# Reworking a minibinder against an SF4 helicase domain protein

The target is an SF4 helicase domain-containing protein from unclassified Sporosarcina; the chain used here may be only one domain of it. Helicases of this kind use the energy of nucleotide hydrolysis to unwind nucleic acids.

Target sequence: MGKSTYLQQKTLADALGANVYLALYRNSPGDDDEGDEVADYTRLPVTFTTPARKKALMMCENSNIVTFPPKSGGYGTITHVGLRDAEVGGNLLYYAQLKRAIRSTNDKTAVEFLAGELKVSED

The binder is a minibinder of 64 residues, built from strands and helices.

Starting binder sequence: SGYYLAARKGGKTYYVRFDSLDEADAEYDKLKAKYPGVLLLFNREVSEDDILENVEELEAILAQ

Backbone model:
């Protein structure tokens, strides 16, 4: 069975159109949402561009900067991110390994994702 | 990649790059005492157009 361009766009829009939160992980959550999420922080809201075809993929990307403030004890070594449908609990929607792990081992360093850094595709 | 101090103005973020964390940390401590909005960041992909020449330019943004 093939997936139409309409369905690719609908899937991204339905998943990422509202109530999306960026979560930080110290190892992969995986398909079953079993990762080591950072403790004692707040997931932050993230918004996405309208899905559009870019080459062979239906794609969107975050439209806002997301900045996690410095925290006591730092965030640790962040290897993965996840997009979730709630600030607390909820469901994992998408996840990815970061191209480069972020080391946040002190209480001075913020963790920031620029607009366009979080890309999501459907095919 | 690198170590950066950052300031936000008008929805845009400006950066000063440092070669070492020790230098960035020392400058951060000075600026943070006066300007709570300053950020310390590392391992960033930053547009060259957003990188300022020196800390004095960053401080000017923070003072606004």
């Amino acid at each position: 069975m093939g997936k139409s361009t309409y369905l690719q766009q609908k899937t991204l829009a339905d998943a990422l159109g509202a109530n999306v939160y960026l979560a930080l992980y110290r190892n992969s959550p995986g398909d079953d949402d079993e990762g080591d999420e950072v403790a004692d922080y707040t997931r932050l809201p993230v918004t996405f561009t309208t899905p559009a075809r870019k080459k062979a993929l239906m794609m969107c990307e975050n439209s806002n900067i997301v900045t996690f403030p410095p925290k006591s004890g730092g965030y640790g070594t962040i290897t993965h991110v996840g997009l979730r449908d709630a600030e607390v609990g909820g469901n994992l929607l998408y996840y990815a390994q970061l191209k480069r792990a972020i080391r946040s081992t002190n209480d001075k360093t913020a963790v920031e994702f620029l607009a366009g850094e979080l890309k999501v595709s459907e095919d | 990649s690198g170590y950066y101090l950052a300031a936000r103005k008008g929805g845009k973020t400006y950066y000063v790059r440092f070669d070492s964390l020790d230098e960035a940390d020392a400058e951060y401590d000075k600026l943070k005492a006066k300007y709570p909005g300053v950020l310390l960041l590392f391992n960033r992909e930053v547009s060259e157009d957003d990188i300022l020449e020196n800390v004095e330019e960053l401080e000017a943004i923070l003072a606004q």

The site on the target combines strand residues (T67, I102 to S104, E112 and F113) with loop residues (I65, K99 to A101, T105, N106, K108 to A110, L114 and E117). Its chemistry is mixed: K99, R100, R103 and K108 are positive, E112 and E117 are negative, and I65, I102 and L114 are greasy.

The starting binder meets this site along one strand, L39 to F42, and the loop after it, N43 and R44. R8 and Y15 on neighboring strands face target E112, while D25, Y28 and D29 on the first helix gather around target K108.

All structures and binding effects described here are computed from structural models, not measured, and whether any of these designs really binds is unknown. Each step changes the best design so far, and a mutation is kept only if the prediction improves.

## Step 1: L39N

In what direction, if any, would L39N be predicted to move binding to the target?

Result: Downward, so L39 stays. L39 sits on the binder's third strand and rests against target T67. The modelled position of N39 is too uncertain to read new contacts from. A likely reason is that asparagine swaps a greasy side chain for a polar one, giving up hydrophobic contact.

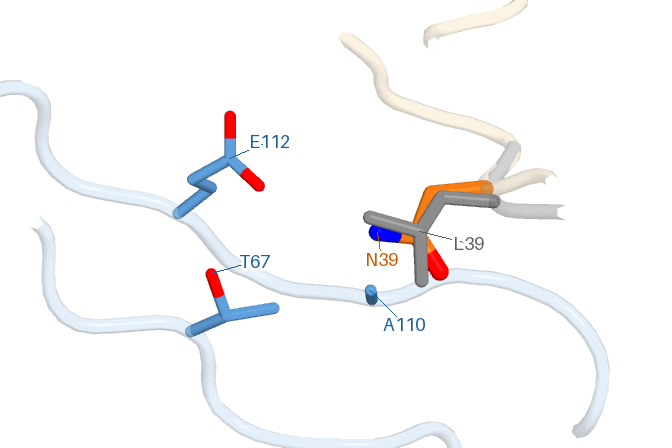
Close-up of L39N with target T67, A110 and E112; the old side chain is gray, the new one orange and the target's residues blue. Dashes in these pictures mark polar contacts in a single prediction; only those that persist from model to model count as bonds in the text.

## Step 2: Y15L

Is it correct to say that the Y15L variant is predicted to outperform the best design so far in binding the target?

Result: Incorrect; it is predicted to underperform, and the starting design remains the reference. Y15, on the second strand, hydrogen-bonds to target E112. Leucine cannot form a side-chain hydrogen bond, which probably explains the loss, though L15 itself is not placed reliably.

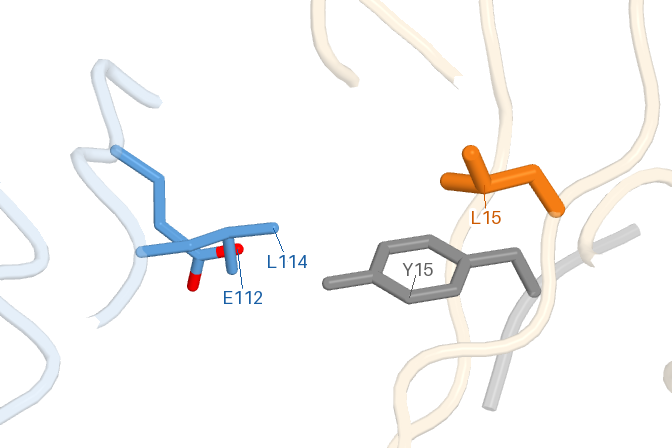
Close-up of Y15L with target E112 and L114.

## Step 3: Y15H

Would ordering Y15H be expected to give me a better binder than I have now?

Result: No, a worse binder by prediction, so Y15 is kept. Histidine is aromatic and can hydrogen-bond, yet it does not stand in for tyrosine here. Its smaller side chain may not recover the contact with target E112; the model gives no trustworthy position to check this.

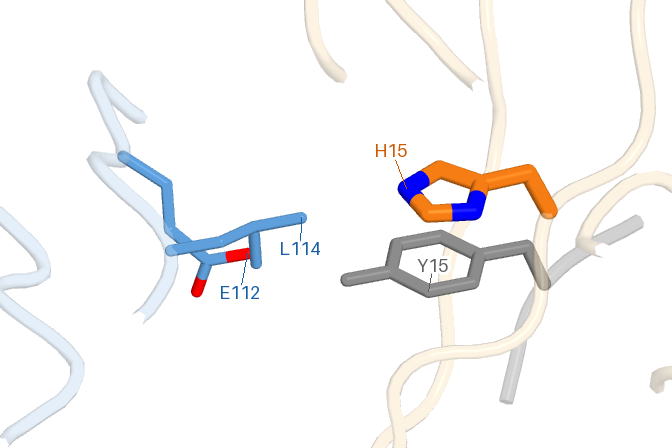
Close-up of Y15H with target E112 and L114.

## Step 4: Y15I

Can Y15I be regarded as beneficial for predicted engagement of the target?

Result: No, it is predicted to be detrimental, and it is dropped. As with leucine, isoleucine offers no side-chain hydrogen bond to replace the one from Y15 to target E112. That is the probable cost, although the pose of I15 is unclear.

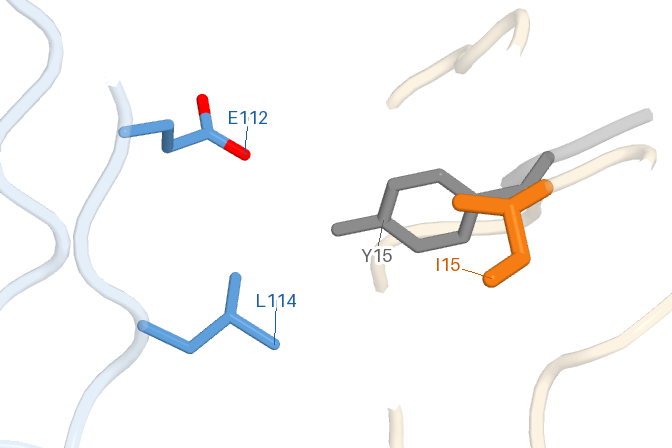
Close-up of Y15I with target E112 and L114.

## Step 5: R8N, Y15V and L39A

Does the combination of R8N, Y15V and L39A leave predicted binding unchanged?

Result: No, predicted binding goes down, and none of the three is carried forward. R8, on the first strand, hydrogen-bonds to target T67 and forms a salt bridge with target E112. Y15 also bonds to E112, and L39 lies against T67. The replacements are smaller and uncharged, so lost contact is a fair inference. The mutations came together, so the blame cannot be divided, and no new contacts can be read with confidence.

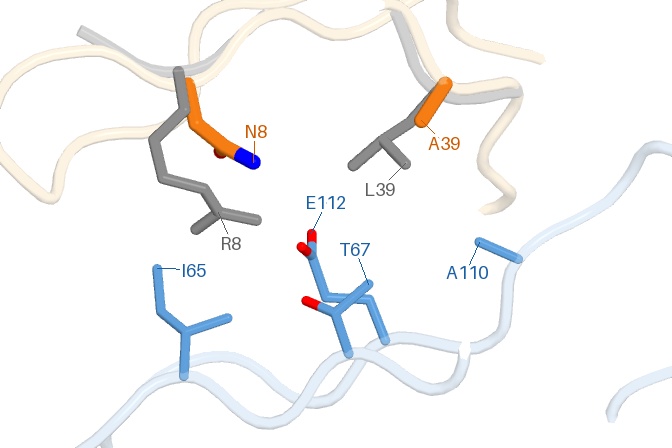
Close-up of R8N and L39A, laid onto the earlier design's pose, with target I65, T67, A110 and E112.

## Step 6: R8K

Is the R8K variant predicted to be an improvement over the best design so far for binding the target?

Result: No, it's a step backward in the prediction, and R8 stays. Lysine keeps the positive charge that suits target E112, so charge alone does not seem to be enough. Arginine's larger head group can make more hydrogen bonds, which may matter where R8 reaches both T67 and E112. The location of K8 is unresolved.

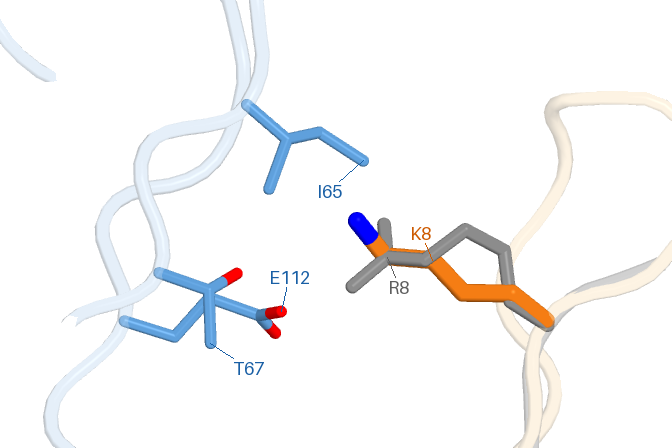
Close-up of R8K, laid onto the earlier design's pose, with target I65, T67 and E112.

## Step 7: L21W

In what direction, if any, would L21W be predicted to move binding to the target?

Result: Upward, so L21W becomes part of the best design so far. L21, on the first helix, has no lasting contact with the target. W21 lies against target N106, plausibly because its large aromatic side chain reaches farther. The gain comes even though R8 loses its hydrogen bond to target T67.

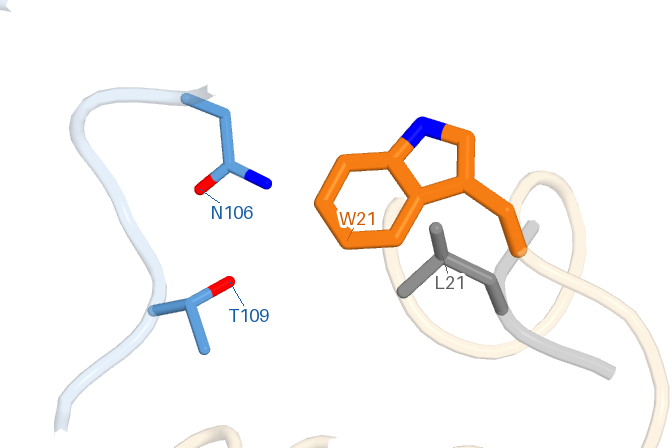
Close-up of L21W with target N106 and T109.

## Step 8: L40M

Is it correct to say that the L40M variant is predicted to outperform the best design so far in binding the target?

Result: Incorrect; it is predicted to underperform, and L40 is retained. L40, on the third strand, covers part of target K108, and its backbone hydrogen-bonds to the backbone of target A110. Methionine is also hydrophobic, so polarity does not account for the drop. With M40 poorly defined, the contacts leave the cause open.

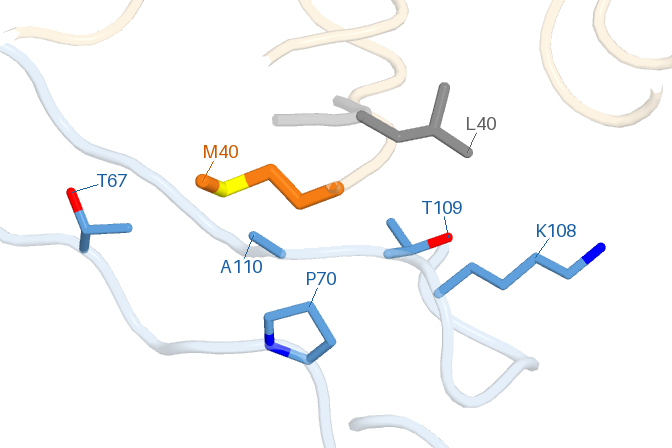
Close-up of L40M with target T67, P70, K108, T109 and A110.

## Step 9: D29F

Would ordering D29F be expected to give me a better binder than I have now?

Result: No, a much worse binder by prediction, so D29 stays. D29, on the first helix, forms a salt bridge with target K108. Phenylalanine has no charge to offer that lysine, which likely accounts for much of the loss. No dependable pose shows what F29 does instead.

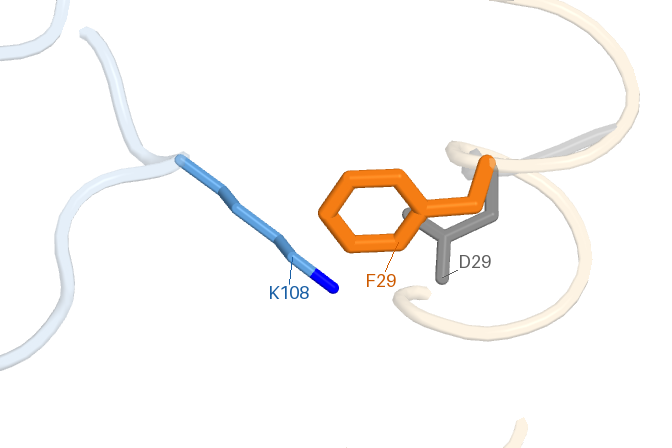
Close-up of D29F, laid onto the earlier design's pose, with target K108.

## Step 10: Y15F

Can Y15F be regarded as beneficial for predicted engagement of the target?

Result: No, it is predicted to be detrimental, and Y15 remains. In the best design so far, Y15 no longer shows its hydrogen bond to target E112 and only grazes target L114. Phenylalanine keeps the ring and loses the hydroxyl, so the hydroxyl appears to matter, but these contacts do not show how.

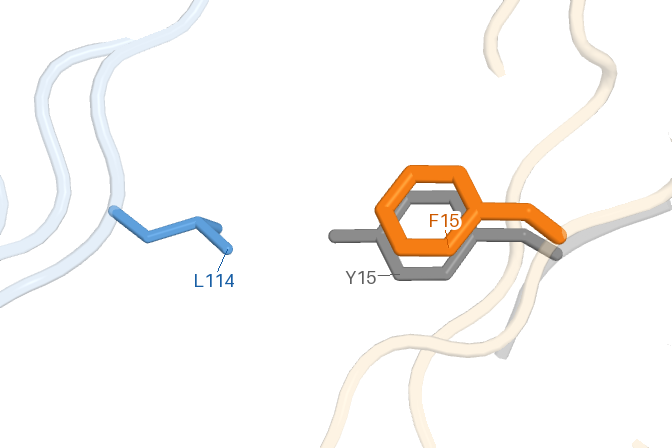
Close-up of Y15F with target L114.

## Step 11: W21L, L41V and F42E

Does the combination of W21L, L41V and F42E leave predicted binding unchanged?

Result: No, predicted binding goes down, and the whole set is set aside. W21 touches target N106, L41 touches target A110, and F42 lies against target I102 and R103. W21L undoes the mutation from Step 7, so losing the tryptophan's contact may contribute. The shares of L41V and F42E cannot be separated, and none of the new side chains is placed clearly.

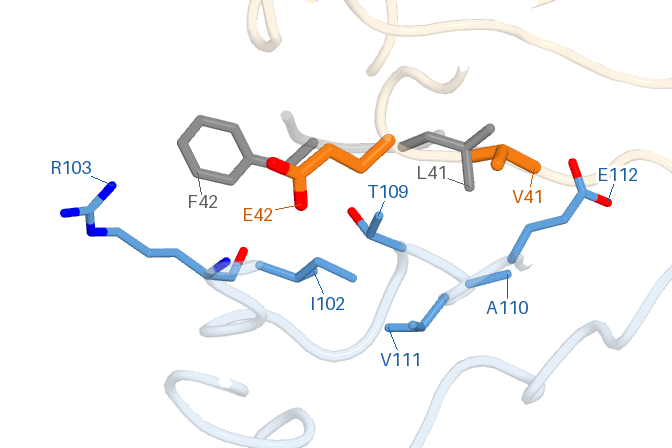
Close-up of F42E and L41V with target I102, R103, T109, A110, V111 and E112.

## Step 12: R44F

Is the R44F variant predicted to be an improvement over the best design so far for binding the target?

Result: No, it's a large step backward in the prediction, and R44 is kept. R44, in the loop after the third strand, forms a salt bridge with target E117, hydrogen-bonds to the backbone of target E112 and rests on target L114. Phenylalanine can supply greasy contact but no charge, a probable reason for the drop. F44 has no well-defined position.

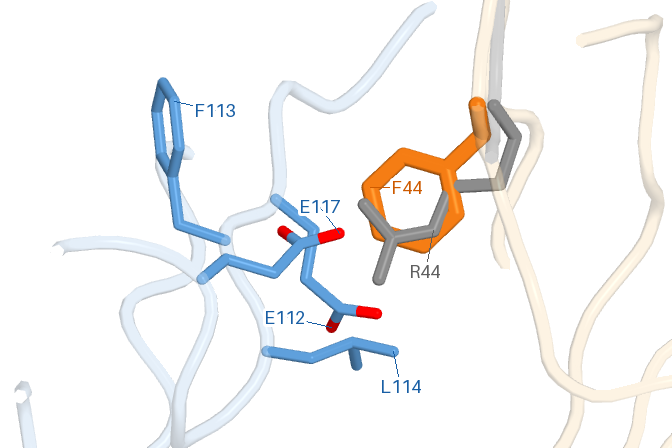
Close-up of R44F with target E112, F113, L114 and E117.

## Step 13: Y3Q, D29K and L40D

In what direction, if any, would Y3Q, D29K and L40D together be predicted to move binding to the target?

Result: Sharply downward, so all three are rejected. Y3 has no lasting target contact, D29 pairs with target K108, and L40 covers part of that same lysine. D29K would set a positive charge near a positive residue, a likely penalty. Still, the mutations are not tested apart, and the model leaves their new contacts unsettled.

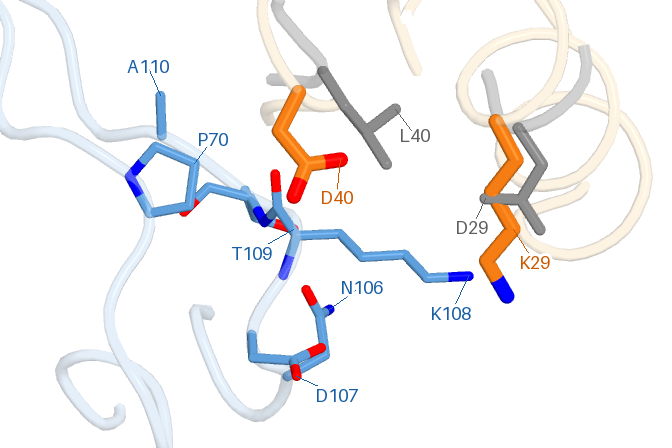
Close-up of L40D and D29K, laid onto the earlier design's pose, with target P70, N106, D107, K108, T109 and A110.

## Step 14: R44K

Is it correct to say that the R44K variant is predicted to outperform the best design so far in binding the target?

Result: Correct; it is predicted to outperform the reference, and K44 is carried forward. Lysine keeps the positive charge and everything R44 was doing: the salt bridge with target E117, the hydrogen bond to the backbone of E112 and the contact with L114. Because these are the same, they do not explain the gain. The one listed addition is L39 resting against target T67 again.

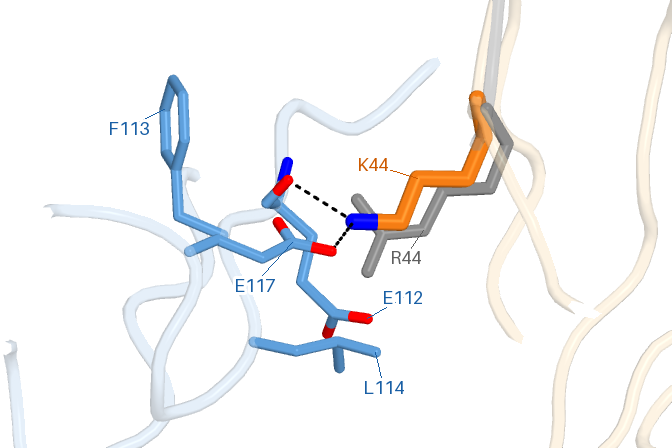
Close-up of R44K with target E112, F113, L114 and E117.

## Step 15: E45S

Would ordering E45S be expected to give me a better binder than I have now?

Result: No, a worse binder by prediction, so E45 stays. E45, in the same loop, forms a salt bridge with target K99. Serine is uncharged and makes no lasting contact, so losing that charge pair is the likely cost. A new contact between L41 and target E112 does not make up for it.

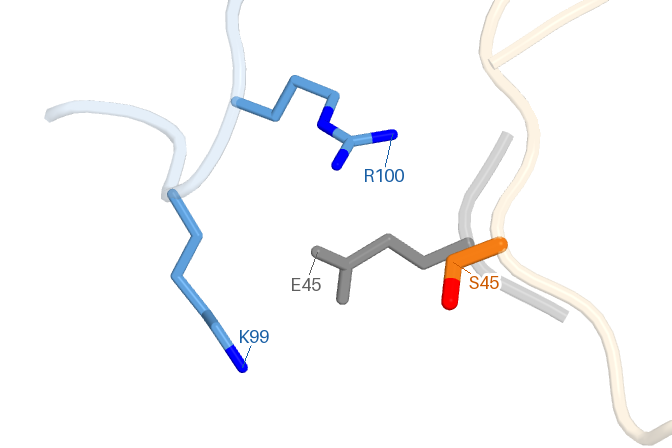
Close-up of E45S with target K99 and R100.

## Step 16: N43W

Can N43W be regarded as beneficial for predicted engagement of the target?

Result: No, it is predicted to be strongly detrimental, and N43 is retained. N43 sits against target R100, and its side chain hydrogen-bonds to the backbone of target A101. Tryptophan is far bulkier, so it may not fit where asparagine does. Its predicted placement is too vague to confirm this.

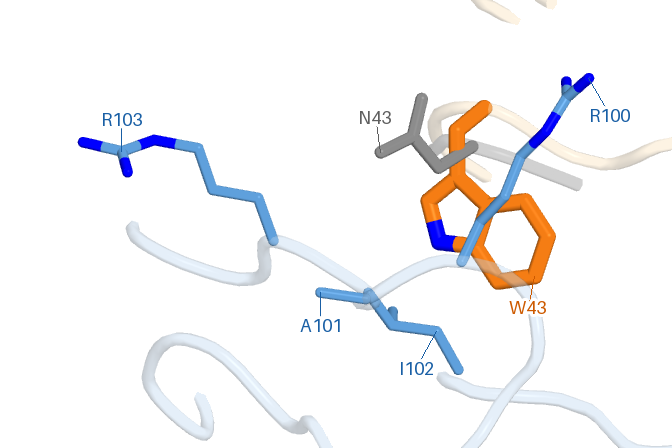
Close-up of N43W with target R100, A101, I102 and R103.

## Step 17: A6V, F42E and L58M

Does the combination of A6V, F42E and L58M leave predicted binding unchanged?

Result: No, predicted binding goes up by a large margin, and all three are carried forward. V6 makes only a glancing contact with target E112, and M58, like L58, makes no lasting one. The main change is at position 42: F42 leans on target R103, while E42 forms a salt bridge with it and hydrogen-bonds to the side chain and backbone of target T105. A negative side chain suits this positive arginine, but no variant here isolates F42E from its partners.

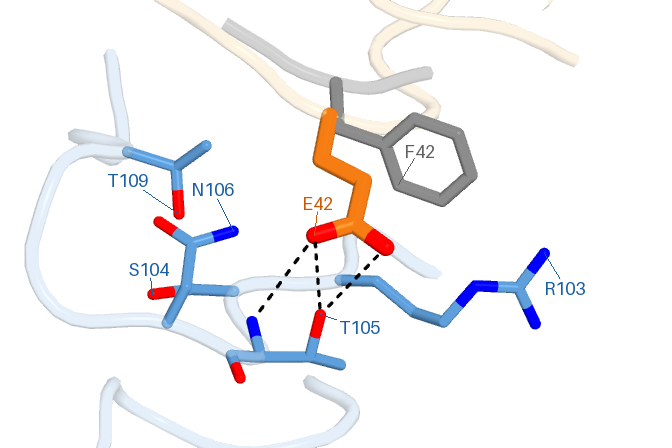
Close-up of F42E with target R103, S104, T105, N106 and T109.

## Step 18: E42R

Is the E42R variant predicted to be an improvement over the best design so far for binding the target?

Result: No, it's a step backward in the prediction, and E42 stays. R42 still touches target R103, but now sets like charge near it, and the hydrogen bonds to target T105 are gone. Charge repulsion is a reasonable explanation. With A6V and L58M unchanged, this step shows glutamate favored over arginine at position 42.

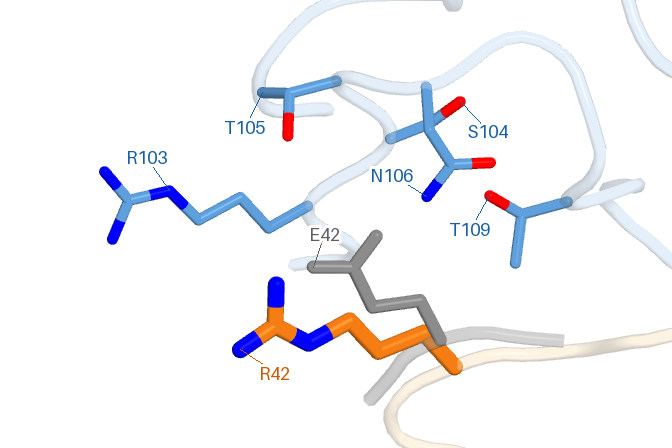
Close-up of E42R with target R103, S104, T105, N106 and T109.

## Step 19: L41Y

In what direction, if any, would L41Y be predicted to move binding to the target?

Result: Upward, so Y41 is carried forward. L41, on the third strand, touches target A110 and E112. Y41 gives up the A110 contact but stays against E112 and adds a hydrogen bond to it, which leucine's side chain cannot make. That probably outweighs the loss of D25's packing against target K108.

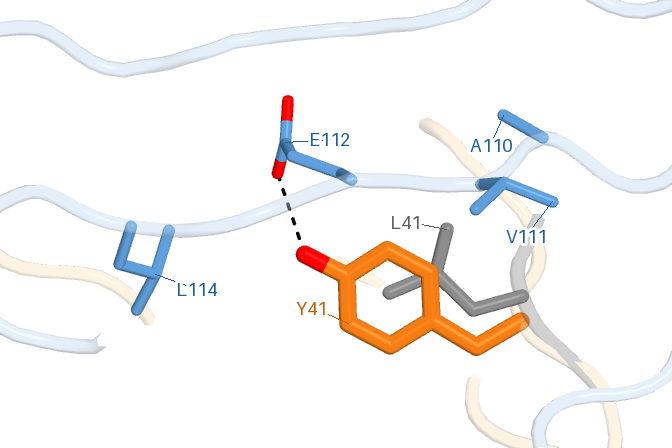
Close-up of L41Y with target A110, V111, E112 and L114.

## The final design

The overall best is the design from Step 19, which carries A6V, L21W, L41Y, F42E, R44K and L58M. It is predicted to bind far better than the starting design.

Final binder sequence: SGYYLVARKGGKTYYVRFDSWDEADAEYDKLKAKYPGVLLYENKEVSEDDILENVEEMEAILAQ

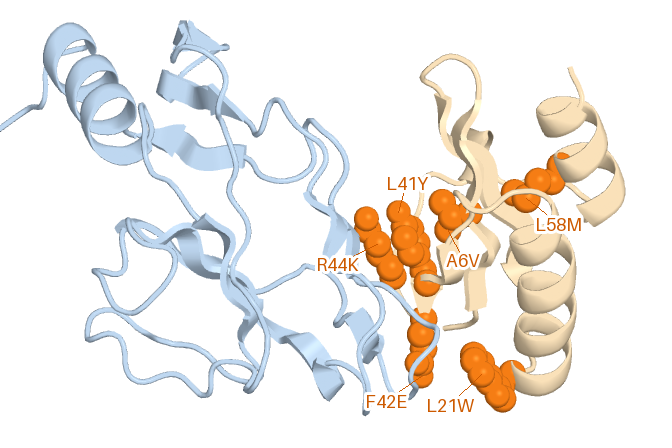
The whole final complex, with the target pale blue, the binder pale orange and the side chains that differ from the start shown as orange spheres.

## What this target wants from a binder

The predictions favor matching charge along the site. Acids at binder positions 25 and 29 pair with target K108; D25 is never varied, but replacing D29 with phenylalanine costs a great deal. Glutamate at 42 suits target R103 and T105 and beats arginine there, though its advantage over phenylalanine is seen only alongside other mutations. Glutamate at 45 also beats serine, beside target K99 and R100.

Facing target E112 and E117, the predictions favor positive side chains: arginine at 8, where lysine falls short, and lysine at 44, where arginine is weaker and phenylalanine much worse.

Aromatic residues help in particular places. Tryptophan at 21 reaches target N106, and tyrosine at 41 bonds to E112. Tyrosine at 15 outperforms every single replacement tried, for reasons the contacts only partly show.

Leucine is favored at 39 over asparagine and at 40 over methionine, while asparagine at 43 is strongly favored over tryptophan. The things to avoid are like charges facing each other, loss of a charge that has a partner, and bulk at position 43.